Interviewer: The target is an alphaproteobacterial protein containing a UDP-glucose/GDP-mannose dehydrogenase C-terminal domain.

Target sequence: MPRHVVDELAKALDRRCGKALSRSRILIIGLAYKKNVPDIRESPSLRLIELIEEWGGKAEFHDPHVSEIPTTREHMAIKGRRSIELTEAALKDFDAVVVATDHDAIDYQTIADHALLILDTRNVFGRLGLARDTVVKA

Starting minibinder, 70 residues: DADALERRLRYEARREVLRRYGSRPRDEHLRRATERANEKVGILAGGRSYEELAREYVAEFVRAIEEALQ

Predicted structure:
């Protein structure tokens, strides 16, 4: 449920940083509705972006299979946004990373090494042996 | 903007704490360190370079963590 994920994100930001989600910048990992496909129809990630922005926060995404959010009937305000490159430099600019779709092509090692807060909705860090104190399971 | 500046300062501080103390600090320690460093930098802001702000922010953040770990 995207609302539950956003609630857990807001709690984690508050508990670790004393920071409101409305003042935070969030990187969504995975835009496709399931791993290893480019299909975004009914993707929870689109709703996650909208919910974060309704709170006043900022959201961007990385997806190796989806370079740009296409026009959709239900998410017109976010169409045309592009996937960002997943680098150490990019990760410095985010308060948290939320893993929504666990594509195999994603560089989870770089996320584990450089993100300061990771909300993991897929237990992908646990499965890969990359669990860190920075990882919060949702 | 102020949120972007704080984000970069906090990143620097959290990386230094990770380097010195690993995963020893608890969430409550990190939260308090952020609050103290934000207060210190906010009081002293104005006309300062990023390098000056980062030095003071990181120093206060680390100090708060060290106090919490004693």
């Amino acid at each position: 449920m995207p609302r539950h994920v956003v609630d857990e994100l807001a709690k984690a930001l508050d508990r670790r940083c004393g920071k409101a989600l409305s003042r935070s910048r969030i990187l969504i990992i995975g835009l496709a509705y399931k791993k290893n496909v480019p299909d975004i129809r009914e993707s929870p990630s689109l709703r996650l972006i909208e919910l974060i922005e309704e709170w006043g926060g900022k959201a961007e995404f990385h997806d190796p299979h989806v370079s740009e959010i296409p026009t959709t009937r239900e998410h017109m305000a976010i169409k045309g946004r592009r996937s960002i490159e997943l680098t150490e430099a990019a990760l410095k600019d985010f308060d948290a990373v939320v893993v929504a779709t666990d594509h195999d092509a994603i560089d989870y090692q770089t996320i584990a090494d450089h993100a300061l807060l990771i909300l993991d909705t897929r237990n992908v860090f646990g499965r890969l042996g990359l669990a860190r104190d920075t990882v919060v399971k949702a | 903007d102020a949120d972007a500046l704080e984000r970069r300062l906090r990143y620097e501080a959290r990386r230094e704490v990770l380097r010195r103390y690993g995963s020893r600090p608890r969430d409550e320690h990190l939260r308090r360190a952020t609050e103290r460093a934000n207060e210190k930098v906010g009081i002293l802001a104005g006309g300062r370079s990023y390098e000056e702000l980062a030095r003071e922010y990181v120093a206060e953040f680390v100090r708060a963590i060290e106090e919490a770990l004693q």

Where do they meet?

Designer: Two binder helices cover a heavily charged site, including target residues Asp14 to Lys19 and Lys92 to Asp95. All structures and outcomes here are computed, not measured. Each variant is compared with the best design so far, the parent sequence.

Interviewer: What do Arg7→Met and Thr34→Val do to binding?

Designer: Binder Arg7, in helix 1, forms a salt bridge with target Asp95 and rests against target Arg25, Asp93 and Phe94. Binder Thr34, in helix 2, grazes target Arg16 and Cys17. Predicted binding becomes much weaker, with no reliable placement. Losing the salt bridge may contribute, though the substitutions' effects cannot be separated.

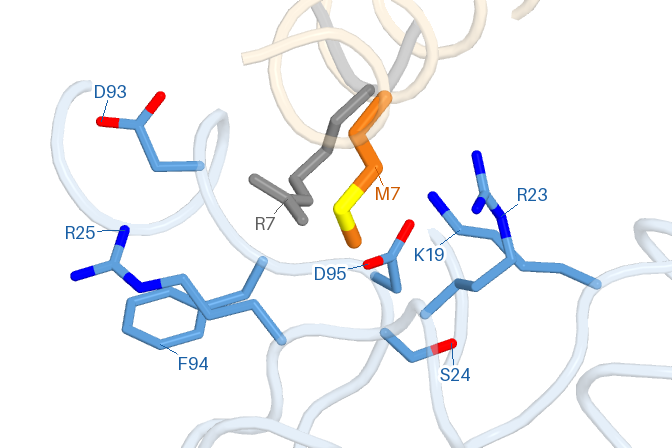
Arg7→Met overlaid on the parent pose near target Asp93, Phe94 and Asp95, with the old side chain gray, the new orange and target residues blue. Each close-up shows one of several predicted models, with close polar atoms joined by dashes; the text counts only contacts that most of the models share.

Interviewer: Is binding gained or reduced with Arg7→Pro and Leu30→Tyr?

Designer: Binder Arg7 pairs with target Asp95, while binder Leu30, in helix 2, brushes target Arg16. Modelled binding is greatly reduced, and the pose is uncertain. Proline removes the charge and probably disturbs the helix.

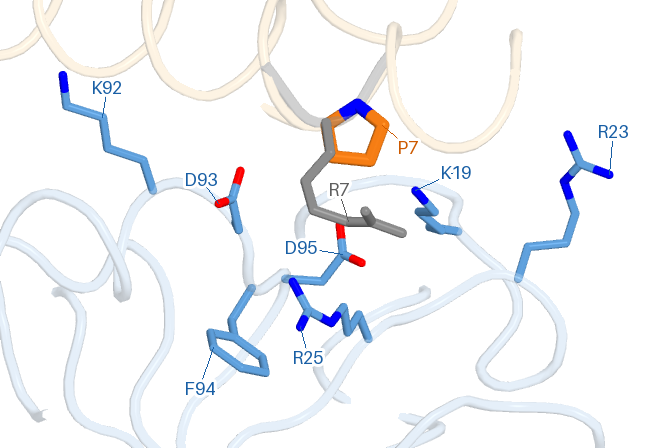
Arg7→Pro overlaid on the parent pose near target Asp93, Phe94 and Asp95.

Interviewer: Are Glu6→Trp and Arg10→Ile favourable?

Designer: In binder helix 1, Glu6 pairs with target Lys19, while Arg10 pairs with target Asp95 and touches target Cys17. The prediction is strongly unfavourable. No dependable complex emerges, plausibly because hydrophobic side chains cannot replace either salt bridge.

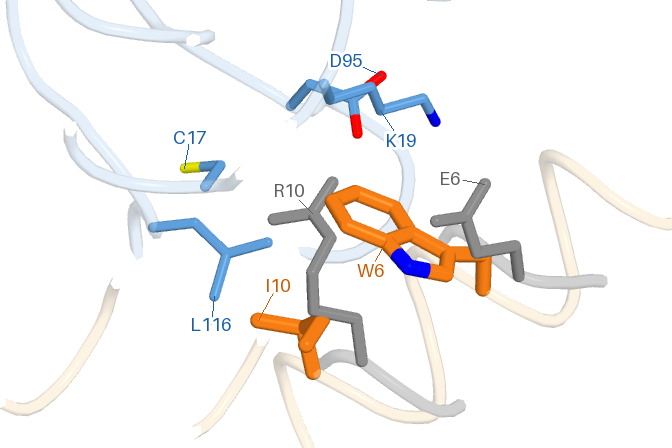
Glu6→Trp and Arg10→Ile near target Cys17, Lys19 and Asp95.

Interviewer: What follows from Arg10→Trp and Tyr11→Trp?

Designer: Binder Arg10 bridges to target Asp95, and its neighbour Tyr11 lies against target Lys92 and Leu116. Computed binding becomes far weaker, leaving the new contacts uncertain. Lost charge or added bulk could be responsible.

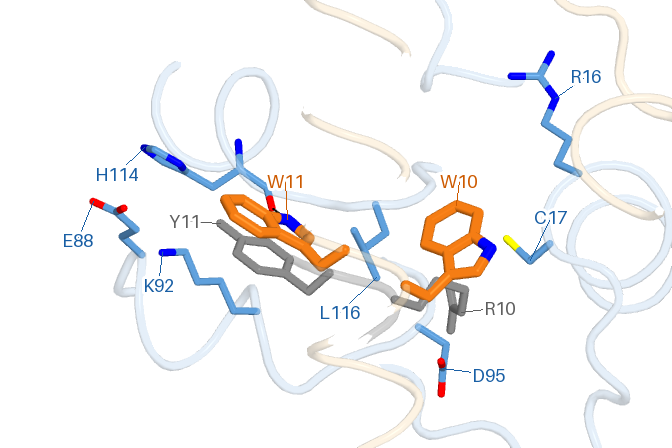
Arg10→Trp and Tyr11→Trp near target Lys92, Asp95 and Leu116.

Interviewer: Do Leu30→Trp and Glu35→Leu increase or reduce binding?

Designer: In binder helix 2, Leu30 only skims target Arg16, and Glu35 has no lasting contact. Predicted binding increases greatly, and this becomes the parent sequence. Binder Trp30 lies against target Arg16, while binder Leu35 grazes target Cys17 and Gly18. Elsewhere, binder Arg7 takes over from Arg8 in pairing with target Asp93. A broad aromatic ring suits arginine's flat, charged group, which may explain the gain, although neither substitution is tested alone.

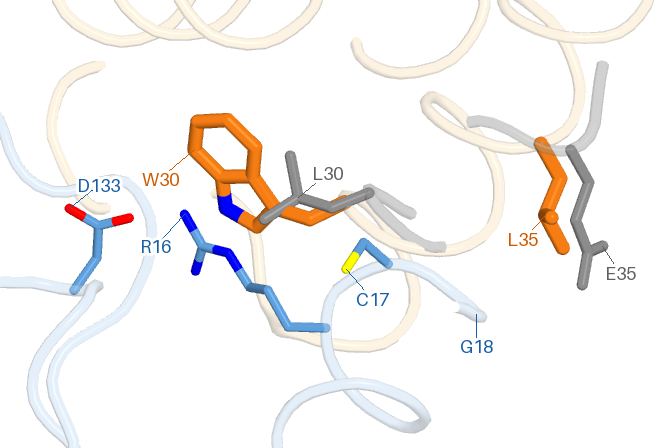
Leu30→Trp and Glu35→Leu near target Arg16, Cys17 and Gly18.

Interviewer: Would Arg14→Lys with Leu35→Phe be favourable?

Designer: Binder Arg14, in helix 1, hydrogen-bonds to target Asp113's backbone and touches target Thr134; binder Leu35 brushes target Cys17 and Gly18. The pair is predicted to be very unfavourable. Binder Lys14 shifts to target Leu116, binder Phe35 finds no stable partner, and binder Arg31 loses packing against target Arg16 and Cys17. Both helices may sit less snugly.

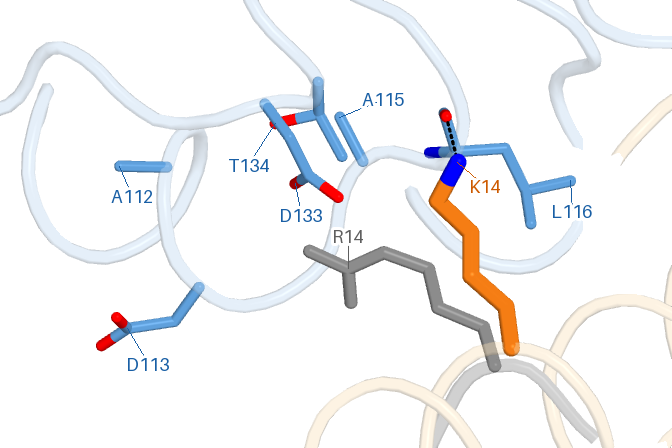
Arg14→Lys near target Asp113, Leu116 and Thr134.

Interviewer: How do Leu18→Tyr and Asp27→Glu affect binding?

Designer: Binder Leu18, in helix 1, just reaches target Asp133; binder Asp27, in helix 2, pairs with target Arg16. Modelled binding becomes stronger, so both substitutions join the parent sequence. Binder Tyr18 meets target Arg132, and binder Glu27 trades the salt bridge for packing against target Arg15. Binder Ser23 and Trp30 also engage target Asp133. The wider contact plausibly outweighs the lost charge pair.

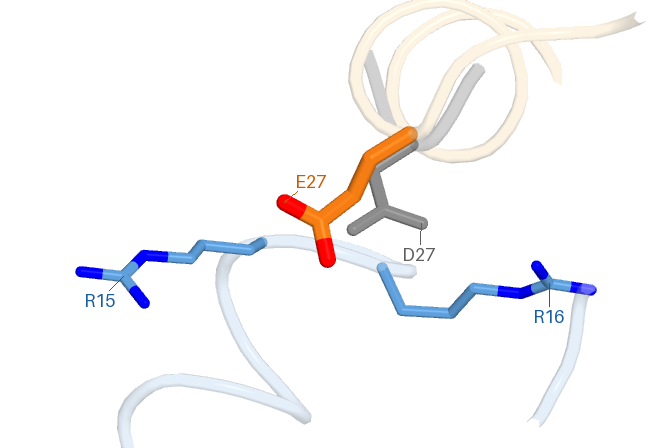
Asp27→Glu near target Arg15 and Arg16.

Interviewer: Is binding gained or lost with Arg10→Met and Arg14→Tyr?

Designer: Binder Arg10 and Arg14 now pair with target Asp95 and Asp133, respectively. Predicted binding is reduced. Binder Met10 preserves packing against target Cys17 and Leu116, and binder Tyr14 hydrogen-bonds to target Arg16, but these apparently cannot make up for the salt bridges.

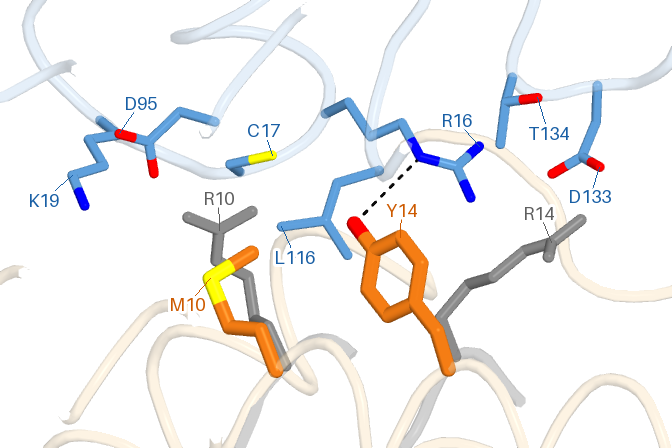
Arg10→Met and Arg14→Tyr near target Arg16, Asp95, Leu116 and Asp133.

Interviewer: Are Arg8→Ala and Glu27→Arg helpful?

Designer: Binder Arg8, in helix 1, grazes target Lys92, and binder Glu27 rests on target Arg15. The computed effect is very unfavourable. Binder Ala8 has no persistent contact, while binder Arg27 presses against target Arg16, where like charges probably repel. Binder Tyr18 and Ser23 also lose contacts.

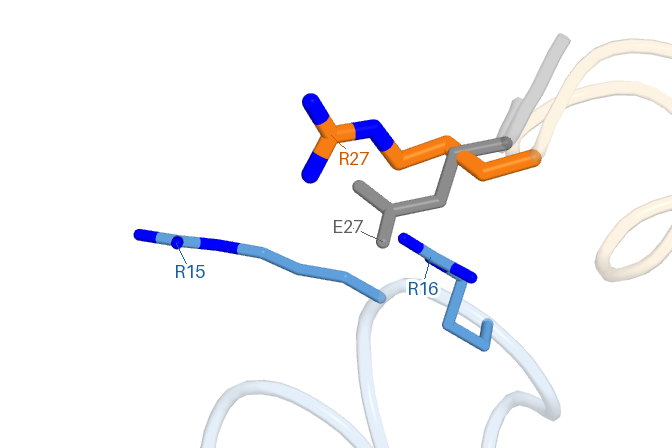
Glu27→Arg near target Arg15 and Arg16.

Interviewer: What is the consequence of Arg7→His and Arg10→Trp?

Designer: Both binder arginines form salt bridges with target Asp95. Binding is expected to be much weaker, and no clear pose emerges. Tryptophan and a mostly neutral histidine are likely poor partners for that carboxylate.

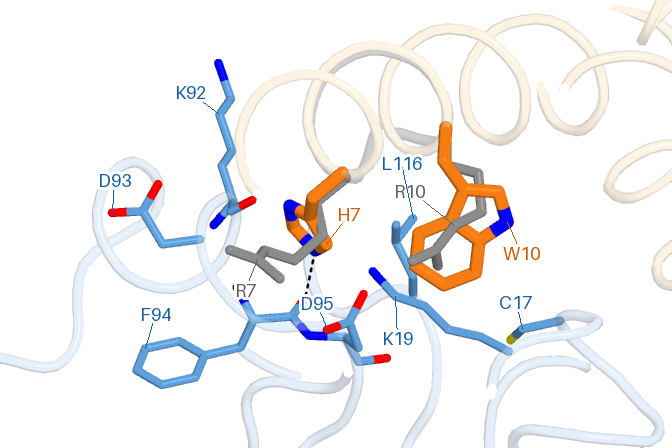
Arg7→His and Arg10→Trp near target Cys17, Asp93 and Asp95.

Interviewer: Does binding rise or fall with Arg10→Lys and Arg31→Ile?

Designer: Binder Arg10 pairs with target Asp95. Binder Arg31, in helix 2, bonds to target Asp14's side chain and backbone, and lies along target Arg15 to Gly18. Predicted binding falls sharply, without a trustworthy pose. Isoleucine cannot reproduce those polar side-chain contacts, and lysine may lack arginine's reach.

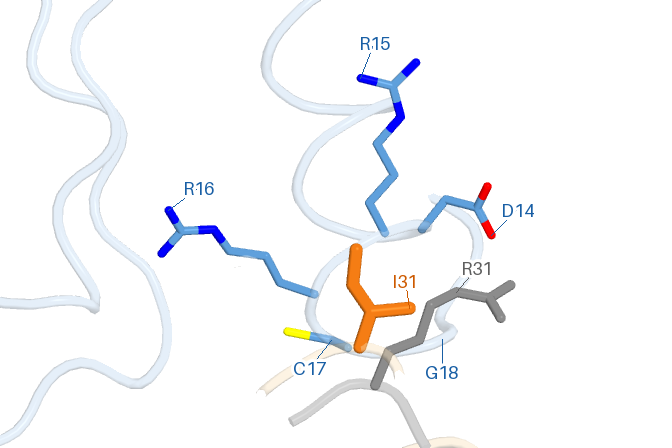
Arg31→Ile near target Asp14 to Gly18.

Interviewer: Do Glu6→Arg and Arg31→Lys favour binding?

Designer: Binder Glu6 pairs with target Lys19, and binder Arg31 with target Asp14. The prediction is strongly unfavourable. Binder Arg6 finds no steady partner, perhaps repelled by target Lys19. Binder Lys31 keeps the salt bridge but loses the hydrogen bond to target Asp14's backbone, so charge alone may be insufficient there.

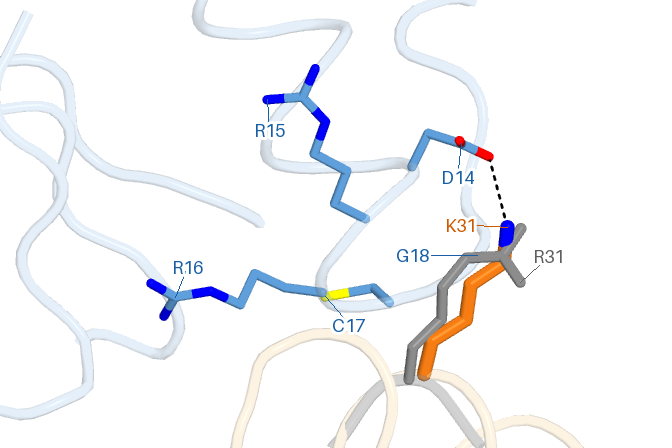
Arg31→Lys near target Asp14 to Gly18.

Interviewer: What happens with Arg7→Ile and Arg10→Leu?

Designer: These binder arginines share target Asp95 but sit near the positive target Lys19. Modelled binding becomes far weaker, with the placement unresolved. Any relief from repulsion seems to matter less than the lost attraction.

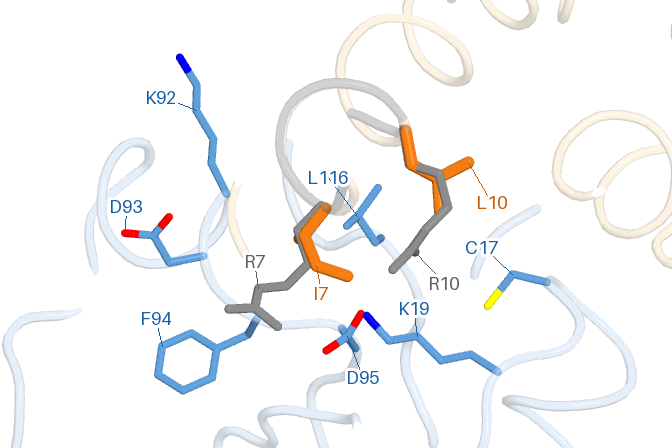
Arg7→Ile and Arg10→Leu overlaid on the parent pose near target Lys19 and Asp95.

Interviewer: Is binding gained or reduced with Asp3→Met and Arg8→Leu?

Designer: Binder Asp3, early in helix 1, pairs with target Arg23; binder Arg8 skims target Lys92. Computed binding is greatly reduced. Each replacement nestles against the same partner, but the salt bridge disappears, and binder Tyr18 and Ser23 lose contacts. Nonpolar packing seems a poor exchange at this charged edge.

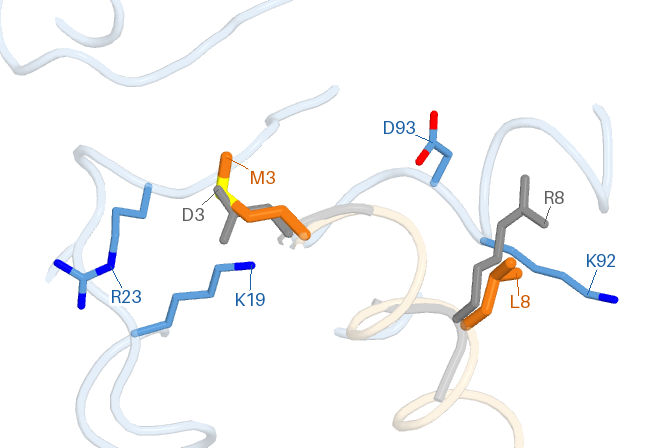
Asp3→Met and Arg8→Leu near target Arg23 and Lys92.

Interviewer: Are Ser23→His and Trp30→Gln favourable?

Designer: Binder Ser23, in the loop between the helices, hydrogen-bonds to target Asp133's backbone; binder Trp30 covers target Arg16 and Asp133. The predicted effect is very unfavourable, with no convincing pose. Glutamine lacks the aromatic surface, and histidine may fit the loop poorly.

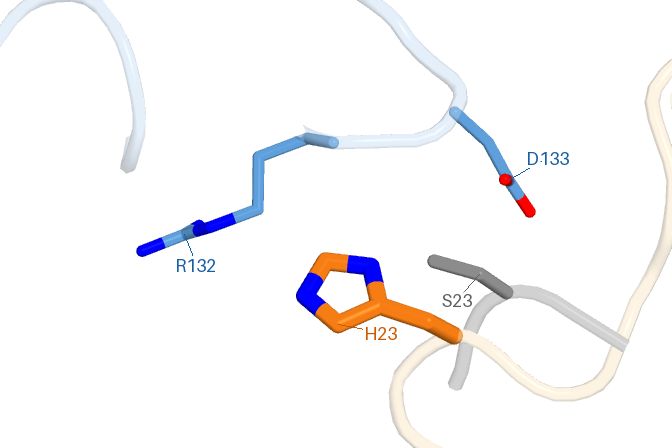
Ser23→His near target Arg132 and Asp133.

Interviewer: How does binding respond to Ser23→Tyr and Arg31→Trp?

Designer: Binder Ser23 holds target Asp133's backbone, and binder Arg31 spans target Asp14 to Gly18. Predicted binding becomes much weaker, and the binder cannot be placed reliably. The large rings may crowd these sites, and tryptophan cannot form the salt bridge.

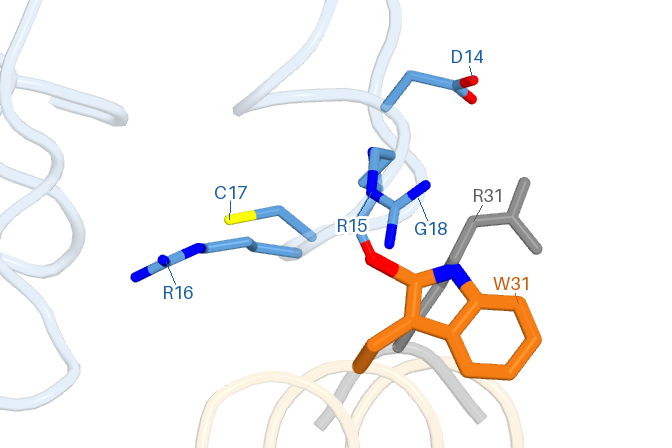
Arg31→Trp near target Asp14 to Gly18.

Interviewer: Which design comes out best overall?

Designer: The one carrying Leu18→Tyr, Asp27→Glu, Leu30→Trp and Glu35→Leu. Its interface is confidently modelled, and its predicted binding far exceeds the starting design's.

Final sequence: DADALERRLRYEARREVYRRYGSRPREEHWRRATLRANEKVGILAGGRSYEELAREYVAEFVRAIEEALQ

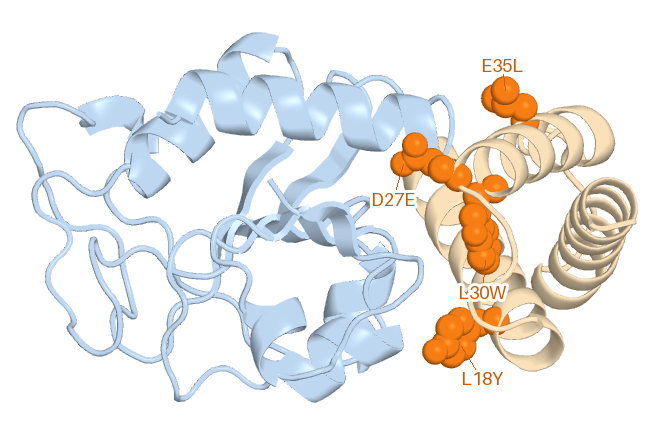
The final complex, with the target pale blue, the binder pale orange and side chains that differ from the start as orange spheres.

Interviewer: What does this target want from a binder?

Designer: The predictions favour matched charges: binder Arg7 and Arg10 at target Asp95, binder Arg14 at target Asp133, binder Arg31 at target Asp14, and acidic binder residues 3 and 6 facing target Arg23 and Lys19. Around these, they favour aromatic packing, with binder Tyr11 against target Lys92, His114 and Leu116, binder Tyr18 on target Arg132, and binder Trp30 on target Arg16. Small, polar Ser23 and acidic Glu27 round out the binder's face.

Because the substitutions come in pairs, individual roles remain inferences. Still, the predictions argue against trading salt bridges for hydrophobic contacts, shortening interface arginines to lysine, enlarging binder residue 23, or placing positive charge at binder positions 6 and 27.